# An antibody Fv against the translation inhibitor RaiA

The starting design is an antibody Fv, a pair of heavy and light variable domains, for which the model finds no reliable placement on the target. That target is ribosome-associated translation inhibitor RaiA from a Rhodothermales bacterium, possibly just one domain of the protein. Nothing here is measured: every structure is computed, and every effect on binding is inferred from how a structure prediction model rates the interface.

Target sequence: MHIQITARHFHASDRLHEYARKKLQRLERFYDGITGIEVILTKEGQPTTNSVEMNASVHRQQLVAHAEGQTHEEAVDECVDRLKRQVVKYKDKLREKR

Starting design: VH: QVQLQESGPGLVAPSQSLSITCTVSGFSLTDNSVNWVRQPPGKGLEWLGMIDNTGSTDYNSALKSRLSISKDNSKSQVFLKMNSLHTDDTARYYCARQQFGALDYWGQGTTLTVSS VL: DIVLTQSPASLSASVGETVTITCRASGNIEDLLAWYQQKQGKSPQLLVYYASSLADGVPSRFSGSGSGTQYSLKINSLQPEDFGSYYCQHSDDYPYTFGGGTKLEIK

Computed backbone of the complex, before any changes:
Amino acid sequence: MHIQITARHFHASDRLHEYARKKLQRLERFYDGITGIEVILTKEGQPTTNSVEMNASVHRQQLVAHAEGQTHEEAVDECVDRLKRQVVKYKDKLREKR
Amino acid sequence: QVQLQESGPGLVAPSQSLSITCTVSGFSLTDNSVNWVRQPPGKGLEWLGMIDNTGSTDYNSALKSRLSISKDNSKSQVFLKMNSLHTDDTARYYCARQQFGALDYWGQGTTLTVSS
Amino acid sequence: DIVLTQSPASLSASVGETVTITCRASGNIEDLLAWYQQKQGKSPQLLVYYASSLADGVPSRFSGSGSGTQYSLKINSLQPEDFGSYYCQHSDDYPYTFGGGTKLEIK
């Protein structure tokens, strides 16, 4: 699985990068059909918000999650949780088409 | 058709090592994680560990120092090794495929007896 | 490590009754809970994953529910083939753990 993490409008610490990478590795173990994940960390606005967008690639489709939190770590956790729900729904739709 | 089948030595003396092989078919070890679970006679299920599609492993915290899981993708085989066996390690040993954090297909299991 | 506490440890019920088995986690497991059925002498079989999704081929009389630390398996209109042991298992983080099991006997 290919993971790309990009920070916009701030410098993401090594600790934040490692936190995100570990959480995404667990998502890969959750569903073997994920081929790549692109993560965008953003810190901007008034008041400043910590937002995360994740794009997970599956067969012929991308699953997208977006979240905001008091920290980027909270937003990462929420995105991973939303993606887990989406991969379960994605797999359920494949079974229904049979 | 997804299948898993365990094979092991059956009877082993205390302090020796256990090696059990899980042979899989109907899916690829490069796409799936495999878990190991044991069940002592008349008791519940105990998770032992797993190996994922990349070869990364995680283990039961209490047994971690005695466990090793490896695989051969080309032979469709997963290996469980346990060192320093005790009589308490007597159990039926299963391998199972993981999907969505759950174990959707199980082998029939193989019994290990640890006895003098 | 997350500890899963199942209750009851055993129960008896008649064909046609509805039974509920509970699983309590020592911490939030975010719906990452599975239920298994094990008939005597057989391997466990998956019933429910992700708290409430039925595995392929599982009758609709089985249902899972719950969130956070509290989860349940409900069996409506109990059938003779439902006799056996039931286990919950979490997958929030490693290590995975199982509950202690519930033995269901049919009267």
């Amino acid at each position: 699985m290919h993971i790309q993490i990009t920070a916009r409008h701030f410098h993401a610490s090594d600790r934040l990068h490692e936190y995100a990478r570990k959480k995404l590795q667990r998502l890969e173990r959750f569903y073997d059909g994920i081929t790549g994940i692109e993560v965008i960390l953003t810190k901007e606005g008034q008041p400043t918000t910590n937002s995360v967008e994740m794009n997970a690639s599956v067969h012929r489709q991308q699953l997208v999650a977006h979240a905001e939190g008091q920290t980027h770590e909270e937003a990462v956790d929420e995105c991973v949780d939303r993606l887990k729900r989406q991969v379960v729904k994605y797999k359920d739709k494949l079974r229904e088409k049979r | 058709q997804v299948q898993l089948q365990e094979s092991g030595p059956g009877l082993v003396a205390p302090s020796q090592s256990l090696s059990i092989t899980c042979t899989v078919s109907g899916f690829s070890l490069t796409d799936n994680s495999v878990n190991w679970v044991r069940q002592p006679p008349g008791k519940g299920l105990e998770w032992l560990g797993m190996i994922d599609n990349t070869g990364s492993t995680d283990y039961n915290s209490a047994l971690k120092s005695r466990l090793s899981i490896s695989k051969d993708n080309s032979k469709s085989q997963v290996f469980l090794k346990m060192n320093s066996l005790h009589t308490d390690d007597t159990a039926r040993y299963y391998c199972a495929r993981q999907q969505f954090g759950a174990l959707d297909y199980w082998g029939q299991g193989t019994t290990l007896t640890v006895s003098s | 490590d997350i500890v899963l506490t199942q209750s009851p440890a055993s129960l008896s019920a008649s064909v046609g009754e509805t039974v509920t088995i509970t699983c309590r986690a020592s911490g939030n497991i975010e719906d990452l809970l599975a239920w298994y059925q094990q008939k005597q002498g057989k391997s466990p079989q998956l019933l429910v994953y992700y708290a409430s999704s039925l595995a392929d081929g599982v009758p609709s009389r089985f249902s899972g529910s719950g969130s956070g630390t509290q989860y349940s398996l409900k069996i409506n209109s109990l059938q003779p083939e439902d006799f056996g042991s039931y286990y919950c298992q979490h997958s929030d983080d490693y290590p995975y753990t199982f509950g202690g099991g519930t033995k269901l006997e049919i009267k």

Binder residues carry H: for the heavy chain or L: for the light chain, and target residues have no prefix. Numbering runs sequentially along each chain and follows no antibody scheme. Each design is made from the current lead and compared with it.

## Around CDR-L1, CDR-L2 and CDR-H3

What does L:Y49T do, shrinking a framework tyrosine beside CDR-L2 whose contacts are unknown?

Predicted affinity decreases, and the starting design remains the current lead. The variant also lacks a dependable pose, so no contact explains the result, though the aromatic ring may matter here.

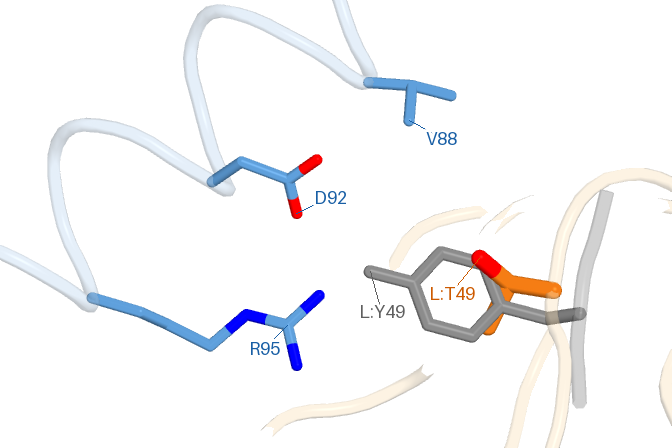
L:Y49T near target Val88, Asp92 and Arg95, with the old side chain gray, the new one orange and target residues blue. Dashes in these pictures mark polar contacts in a single prediction; only those that persist from model to model count as bonds in the text.

How does L:L32W fare, putting a large aromatic ring in CDR-L1 where L:Leu32 has no established partner?

It lowers predicted affinity and is dropped. The binder's placement stays uncertain, so it is only a guess that tryptophan is too bulky.

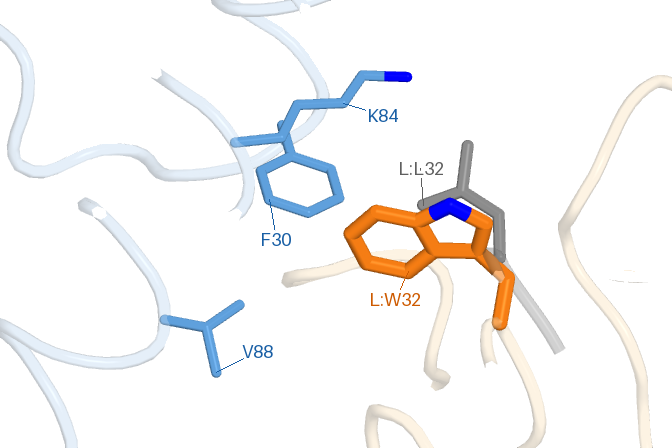
L:L32W with target Phe30, Lys84 and Val88.

L:Tyr50 in CDR-L2 likewise has no contacts that can be assigned. What happens with L:Y50E?

Predicted affinity falls, so the tyrosine stays. Glutamate trades a broad packing surface for a negative charge, but with neither design reliably docked, the cause remains open.

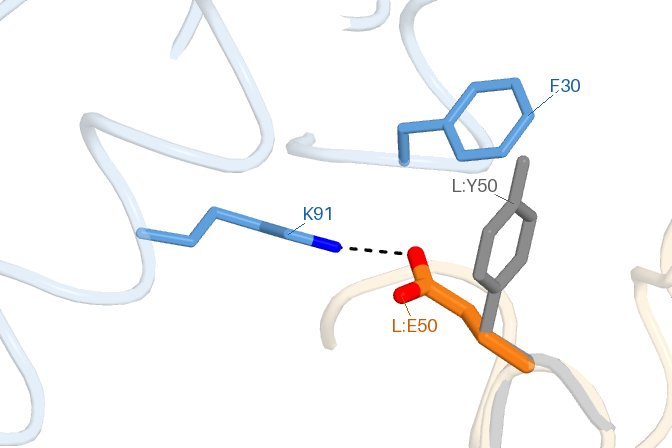
L:Y50E with target Phe30 and Lys91, the old binder laid onto the new pose.

What follows from H:Q99R, which adds a positive charge to CDR-H3 at a glutamine with no known partner?

The result is a decrease in predicted affinity, and the current lead is unchanged. No trustworthy pose emerges to show why.

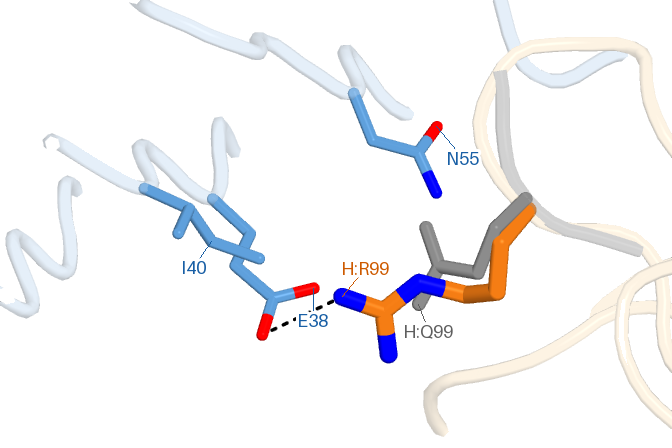
H:Q99R with target Glu38, Ile40 and Asn55, the old binder laid onto the new pose.

What about L:S53N, exchanging a CDR-L2 serine of unknown contacts for a slightly larger polar residue?

Predicted affinity increases, and this design becomes the current lead. The binder now has a pose that can be read, with L:Asn53 just grazing target Val88. So light a touch hardly explains the gain, and the asparagine may instead help settle the loop.

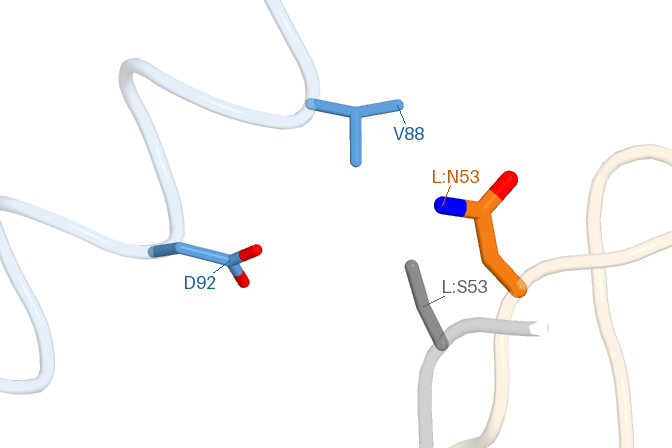
L:S53N with target Val88 and Asp92.

## The heavy-chain loops and their light-chain neighbours

In CDR-H2, H:Asp52 makes no lasting contact and H:Asn53 brushes target Asp32, while L:Leu32 rests against target Phe30. What is the effect of H:D52S + H:N53H + L:L32V?

Together they raise predicted affinity, and all three are carried forward. H:His53 packs against Asp32 and hydrogen-bonds to its backbone, L:Val32 keeps the contact with Phe30, and H:Ser52 still has no steady partner. Elsewhere, L:Asp93 gains packing and a salt bridge with target Arg26. A closer fit around Asp32, with less negative charge in CDR-H2, is a plausible reason, but no mutation can be credited alone.

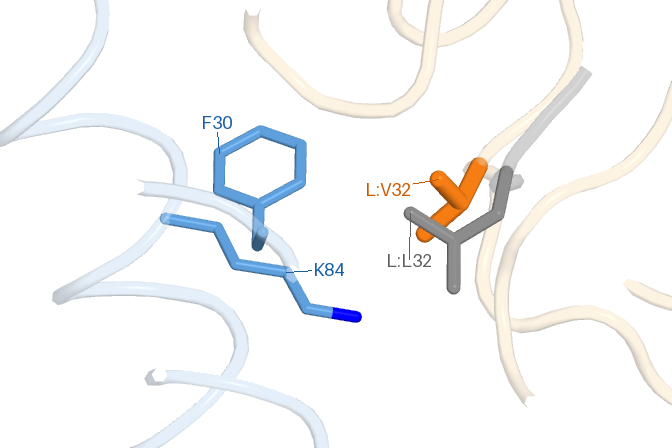
L:L32V with target Phe30 and Lys84.

H:Phe100 in CDR-H3 packs against target Phe30, Tyr31, Val87, Val88 and Lys91, and its backbone hydrogen-bonds to that of Phe30. How does H:F100Y, which adds a hydroxyl, compare?

Predicted affinity decreases, so phenylalanine is kept. Tyrosine preserves the backbone bond and most of the packing but loses Val88, which L:Tyr50 picks up. H:His53 also loses its bond to the Asp32 backbone. The polar hydroxyl probably suits this largely nonpolar site poorly and nudges the binder.

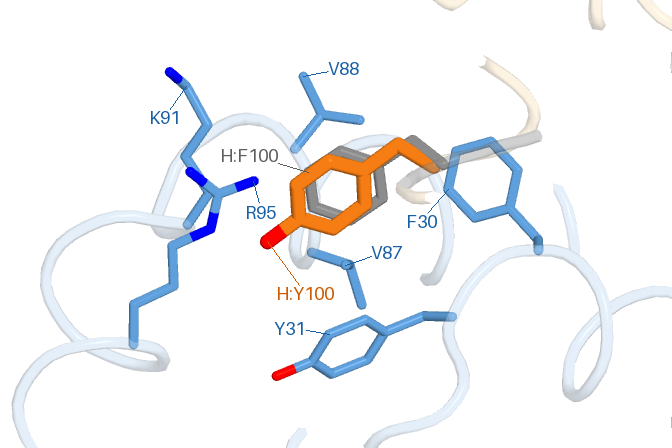
H:F100Y with target Phe30, Tyr31, Val87, Val88, Lys91 and Arg95.

H:Gln99 only skims target Tyr31 and Lys91. What does a negative charge do here, in H:Q99E?

Predicted affinity is about the same, and the current lead stands. H:Glu99 forms a salt bridge with Lys91, and a close approach between the like charges of L:Asp31 and target Asp81 disappears. Both look favorable, so the contacts do not explain the flat result. The cost of stripping water from the new charge may offset them.

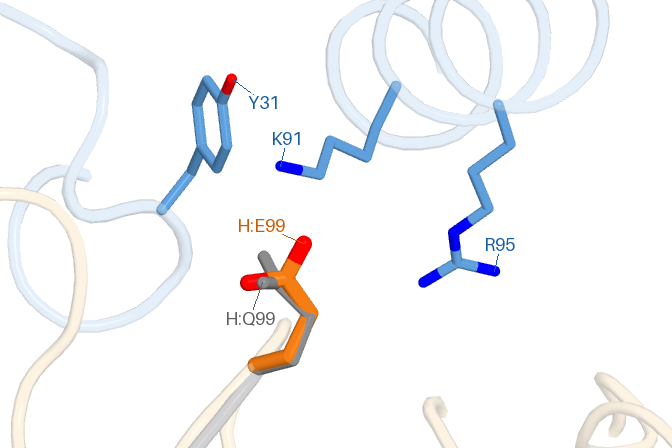
H:Q99E with target Tyr31, Lys91 and Arg95.

H:Ser33 in CDR-H1 hydrogen-bonds to target Asp32 through both backbone and side chain, H:Gly101 lightly touches Phe30, and L:Asp56 forms a salt bridge with Arg95. What comes of H:S33G + H:G101L + L:D56L?

Predicted affinity drops sharply, and the design is set aside. The model can no longer place the binder with confidence. Losing the serine hydroxyl, crowding the space beside Phe30 and removing the partner of Arg95 could each contribute, and their effects cannot be separated.

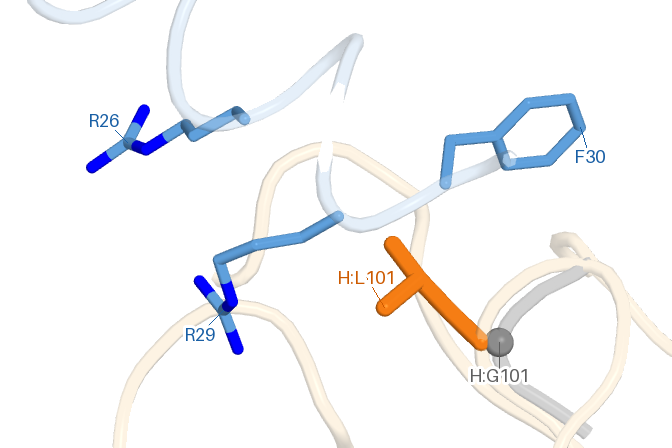
H:G101L with target Arg26, Arg29 and Phe30.

## CDR-L3, CDR-H3 and the flanks of CDR-L2

L:Ser91 in CDR-L3 has no steady contact with the target. What happens when L:S91G removes its side chain?

A large increase in predicted affinity makes this the current lead. L:Gly91 has no steady contact either, so direct interactions do not account for the gain. Glycine may free space or permit a backbone shape that better presents the neighbouring L:Asp92, L:Asp93 and L:Tyr94.

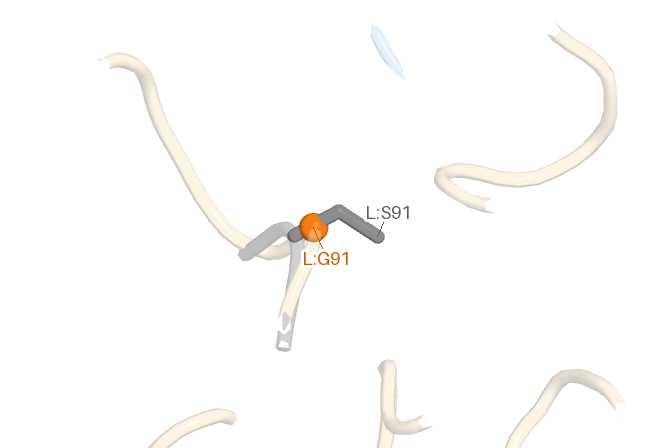
L:S91G, with no target residue close enough to be drawn.

H:Asp31 sits at the edge of target Asp32, H:Phe100 lies against the patch around Phe30, and L:Asp92 forms salt bridges with Arg26 and Lys84. How does H:D31P + H:F100Y + L:D92W turn out?

Predicted affinity decreases steeply, the pose becomes unreliable, and none of the mutations is kept. H:F100Y was unfavorable by itself in an earlier lead. Here tryptophan also removes the charge that pairs with Arg26 and Lys84, and proline constrains CDR-H1, so the loss may have several sources.

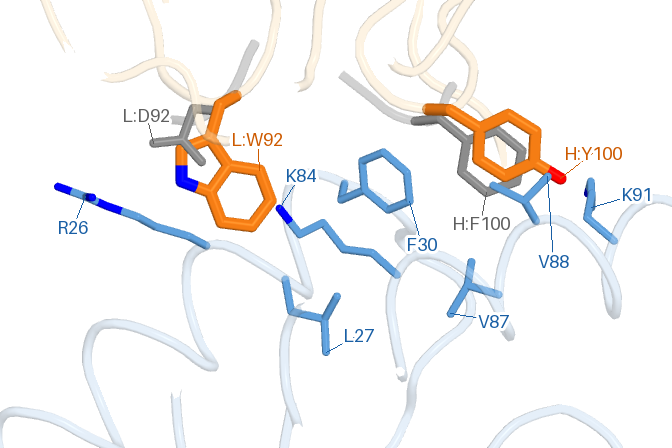
H:F100Y and L:D92W with target Arg26, Leu27, Phe30, Lys84, Val87, Val88 and Lys91.

In the current lead, L:Tyr49 makes glancing contact with target Val88 and Asp92. What does the positively charged L:Y49R do?

It brings a large decrease in predicted affinity and is discarded, even though L:Arg49 forms a salt bridge with target Asp92. Threonine also fared worse here, which suggests that the tyrosine ring has a role beyond its light contacts, perhaps supporting nearby loops.

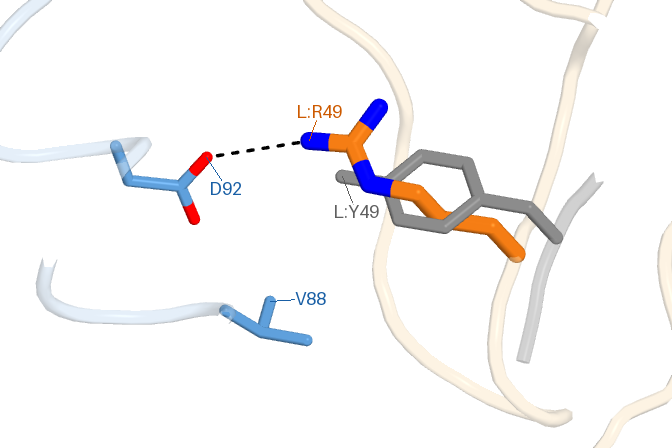
L:Y49R with target Val88 and Asp92.

L:Tyr94 packs against target Arg29, L:Asp92 pairs with Arg26 and Lys84, and H:Phe100 covers the patch around Phe30. What is the outcome of H:F100K + L:D92N + L:Y94D?

Predicted affinity is far lower, so the current lead holds. The variant has no dependable pose. Lysine brings a charge to a mostly nonpolar site near Lys91, asparagine cannot form salt bridges, and aspartate lacks the ring that lay against Arg29. Any of these could be responsible.

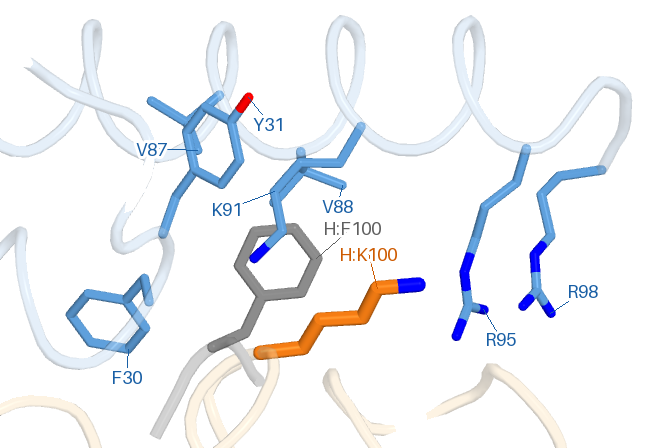
H:F100K with target Phe30, Tyr31, Val87, Val88, Lys91, Arg95 and Arg98.

How does H:F100H fare alone, swapping the ring that packs on target Phe30, Tyr31, Val87, Val88 and Lys91 for a smaller, polar one?

Predicted affinity decreases greatly, and phenylalanine stays. The binder loses its well-defined placement. Taken with the tyrosine and lysine designs, this suggests that the site needs a nonpolar side chain and that an aromatic ring alone is not enough.

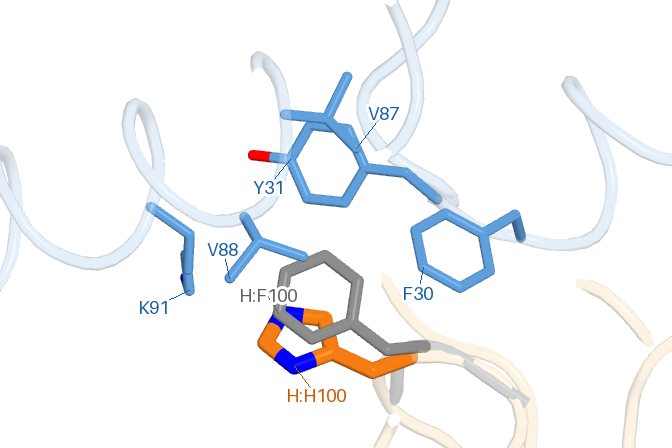
H:F100H with target Phe30, Tyr31, Val87, Val88 and Lys91, the variant laid onto the earlier design's pose.

L:Asp56 in CDR-L2 pairs with target Arg95. What changes when L:D56E lengthens it by one carbon?

Predicted affinity is essentially unchanged, and the current lead keeps its aspartate. L:Glu56 makes the same salt bridge, probably because the flexible arginine accommodates either length.

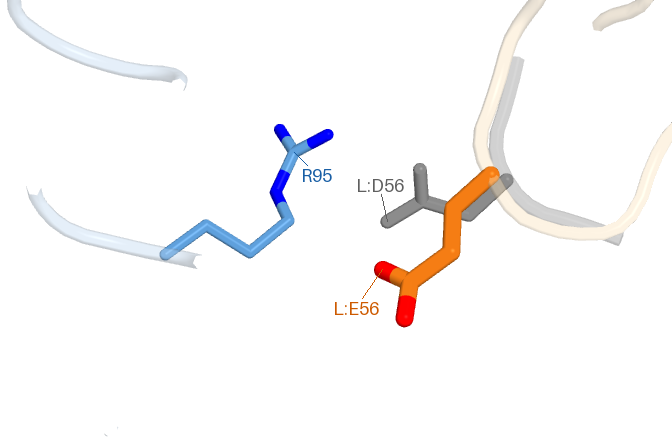
L:D56E with target Arg95.

## What RaiA wants from a binder

The best design carries H:D52S + H:N53H + L:L32V + L:S53N + L:S91G. Its predicted affinity is far above that of the start, and its interface is modelled with confidence.

Final design: VH: QVQLQESGPGLVAPSQSLSITCTVSGFSLTDNSVNWVRQPPGKGLEWLGMISHTGSTDYNSALKSRLSISKDNSKSQVFLKMNSLHTDDTARYYCARQQFGALDYWGQGTTLTVSS VL: DIVLTQSPASLSASVGETVTITCRASGNIEDVLAWYQQKQGKSPQLLVYYASNLADGVPSRFSGSGSGTQYSLKINSLQPEDFGSYYCQHGDDYPYTFGGGTKLEIK

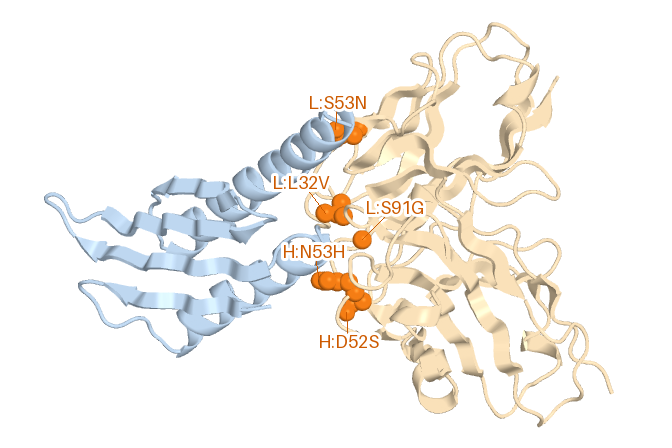
The whole final complex, with the target pale blue, the binder pale orange and side chains that differ from the start as orange spheres.

The predictions favor a nonpolar centre on the target's helical surface around Phe30, Val87 and Val88. H:Phe100 fills that site and bonds to the Phe30 backbone, while the small, nonpolar L:Val32 and the aromatic L:Tyr50 also pack against Phe30.

Around this centre, they favor acidic side chains facing the target's positive charges: L:Glu30 with Lys23, L:Asp92 with Arg26 and Lys84, L:Asp93 with Arg26 and Arg29, and either aspartate or glutamate at L:56 with Arg95. Arg29 also takes packing from L:Tyr94 and a hydrogen bond to its backbone from H:Gln98. Asp32, in a target loop, is met by the hydrogen-bonding side chains of H:Ser33 and H:His53. Several of these roles rest on modelled contacts without an isolated test.

The predictions also favor glycine at L:91 and asparagine at L:53, though both may act indirectly. They disfavor polar or charged replacements for H:Phe100, the tested substitutes for L:Tyr49 and L:Tyr50, and combinations that strip away the acidic partners of the target's arginines. An extra salt bridge is not enough to justify a mutation, since neither the one at H:99 nor the one at L:49 increases predicted affinity.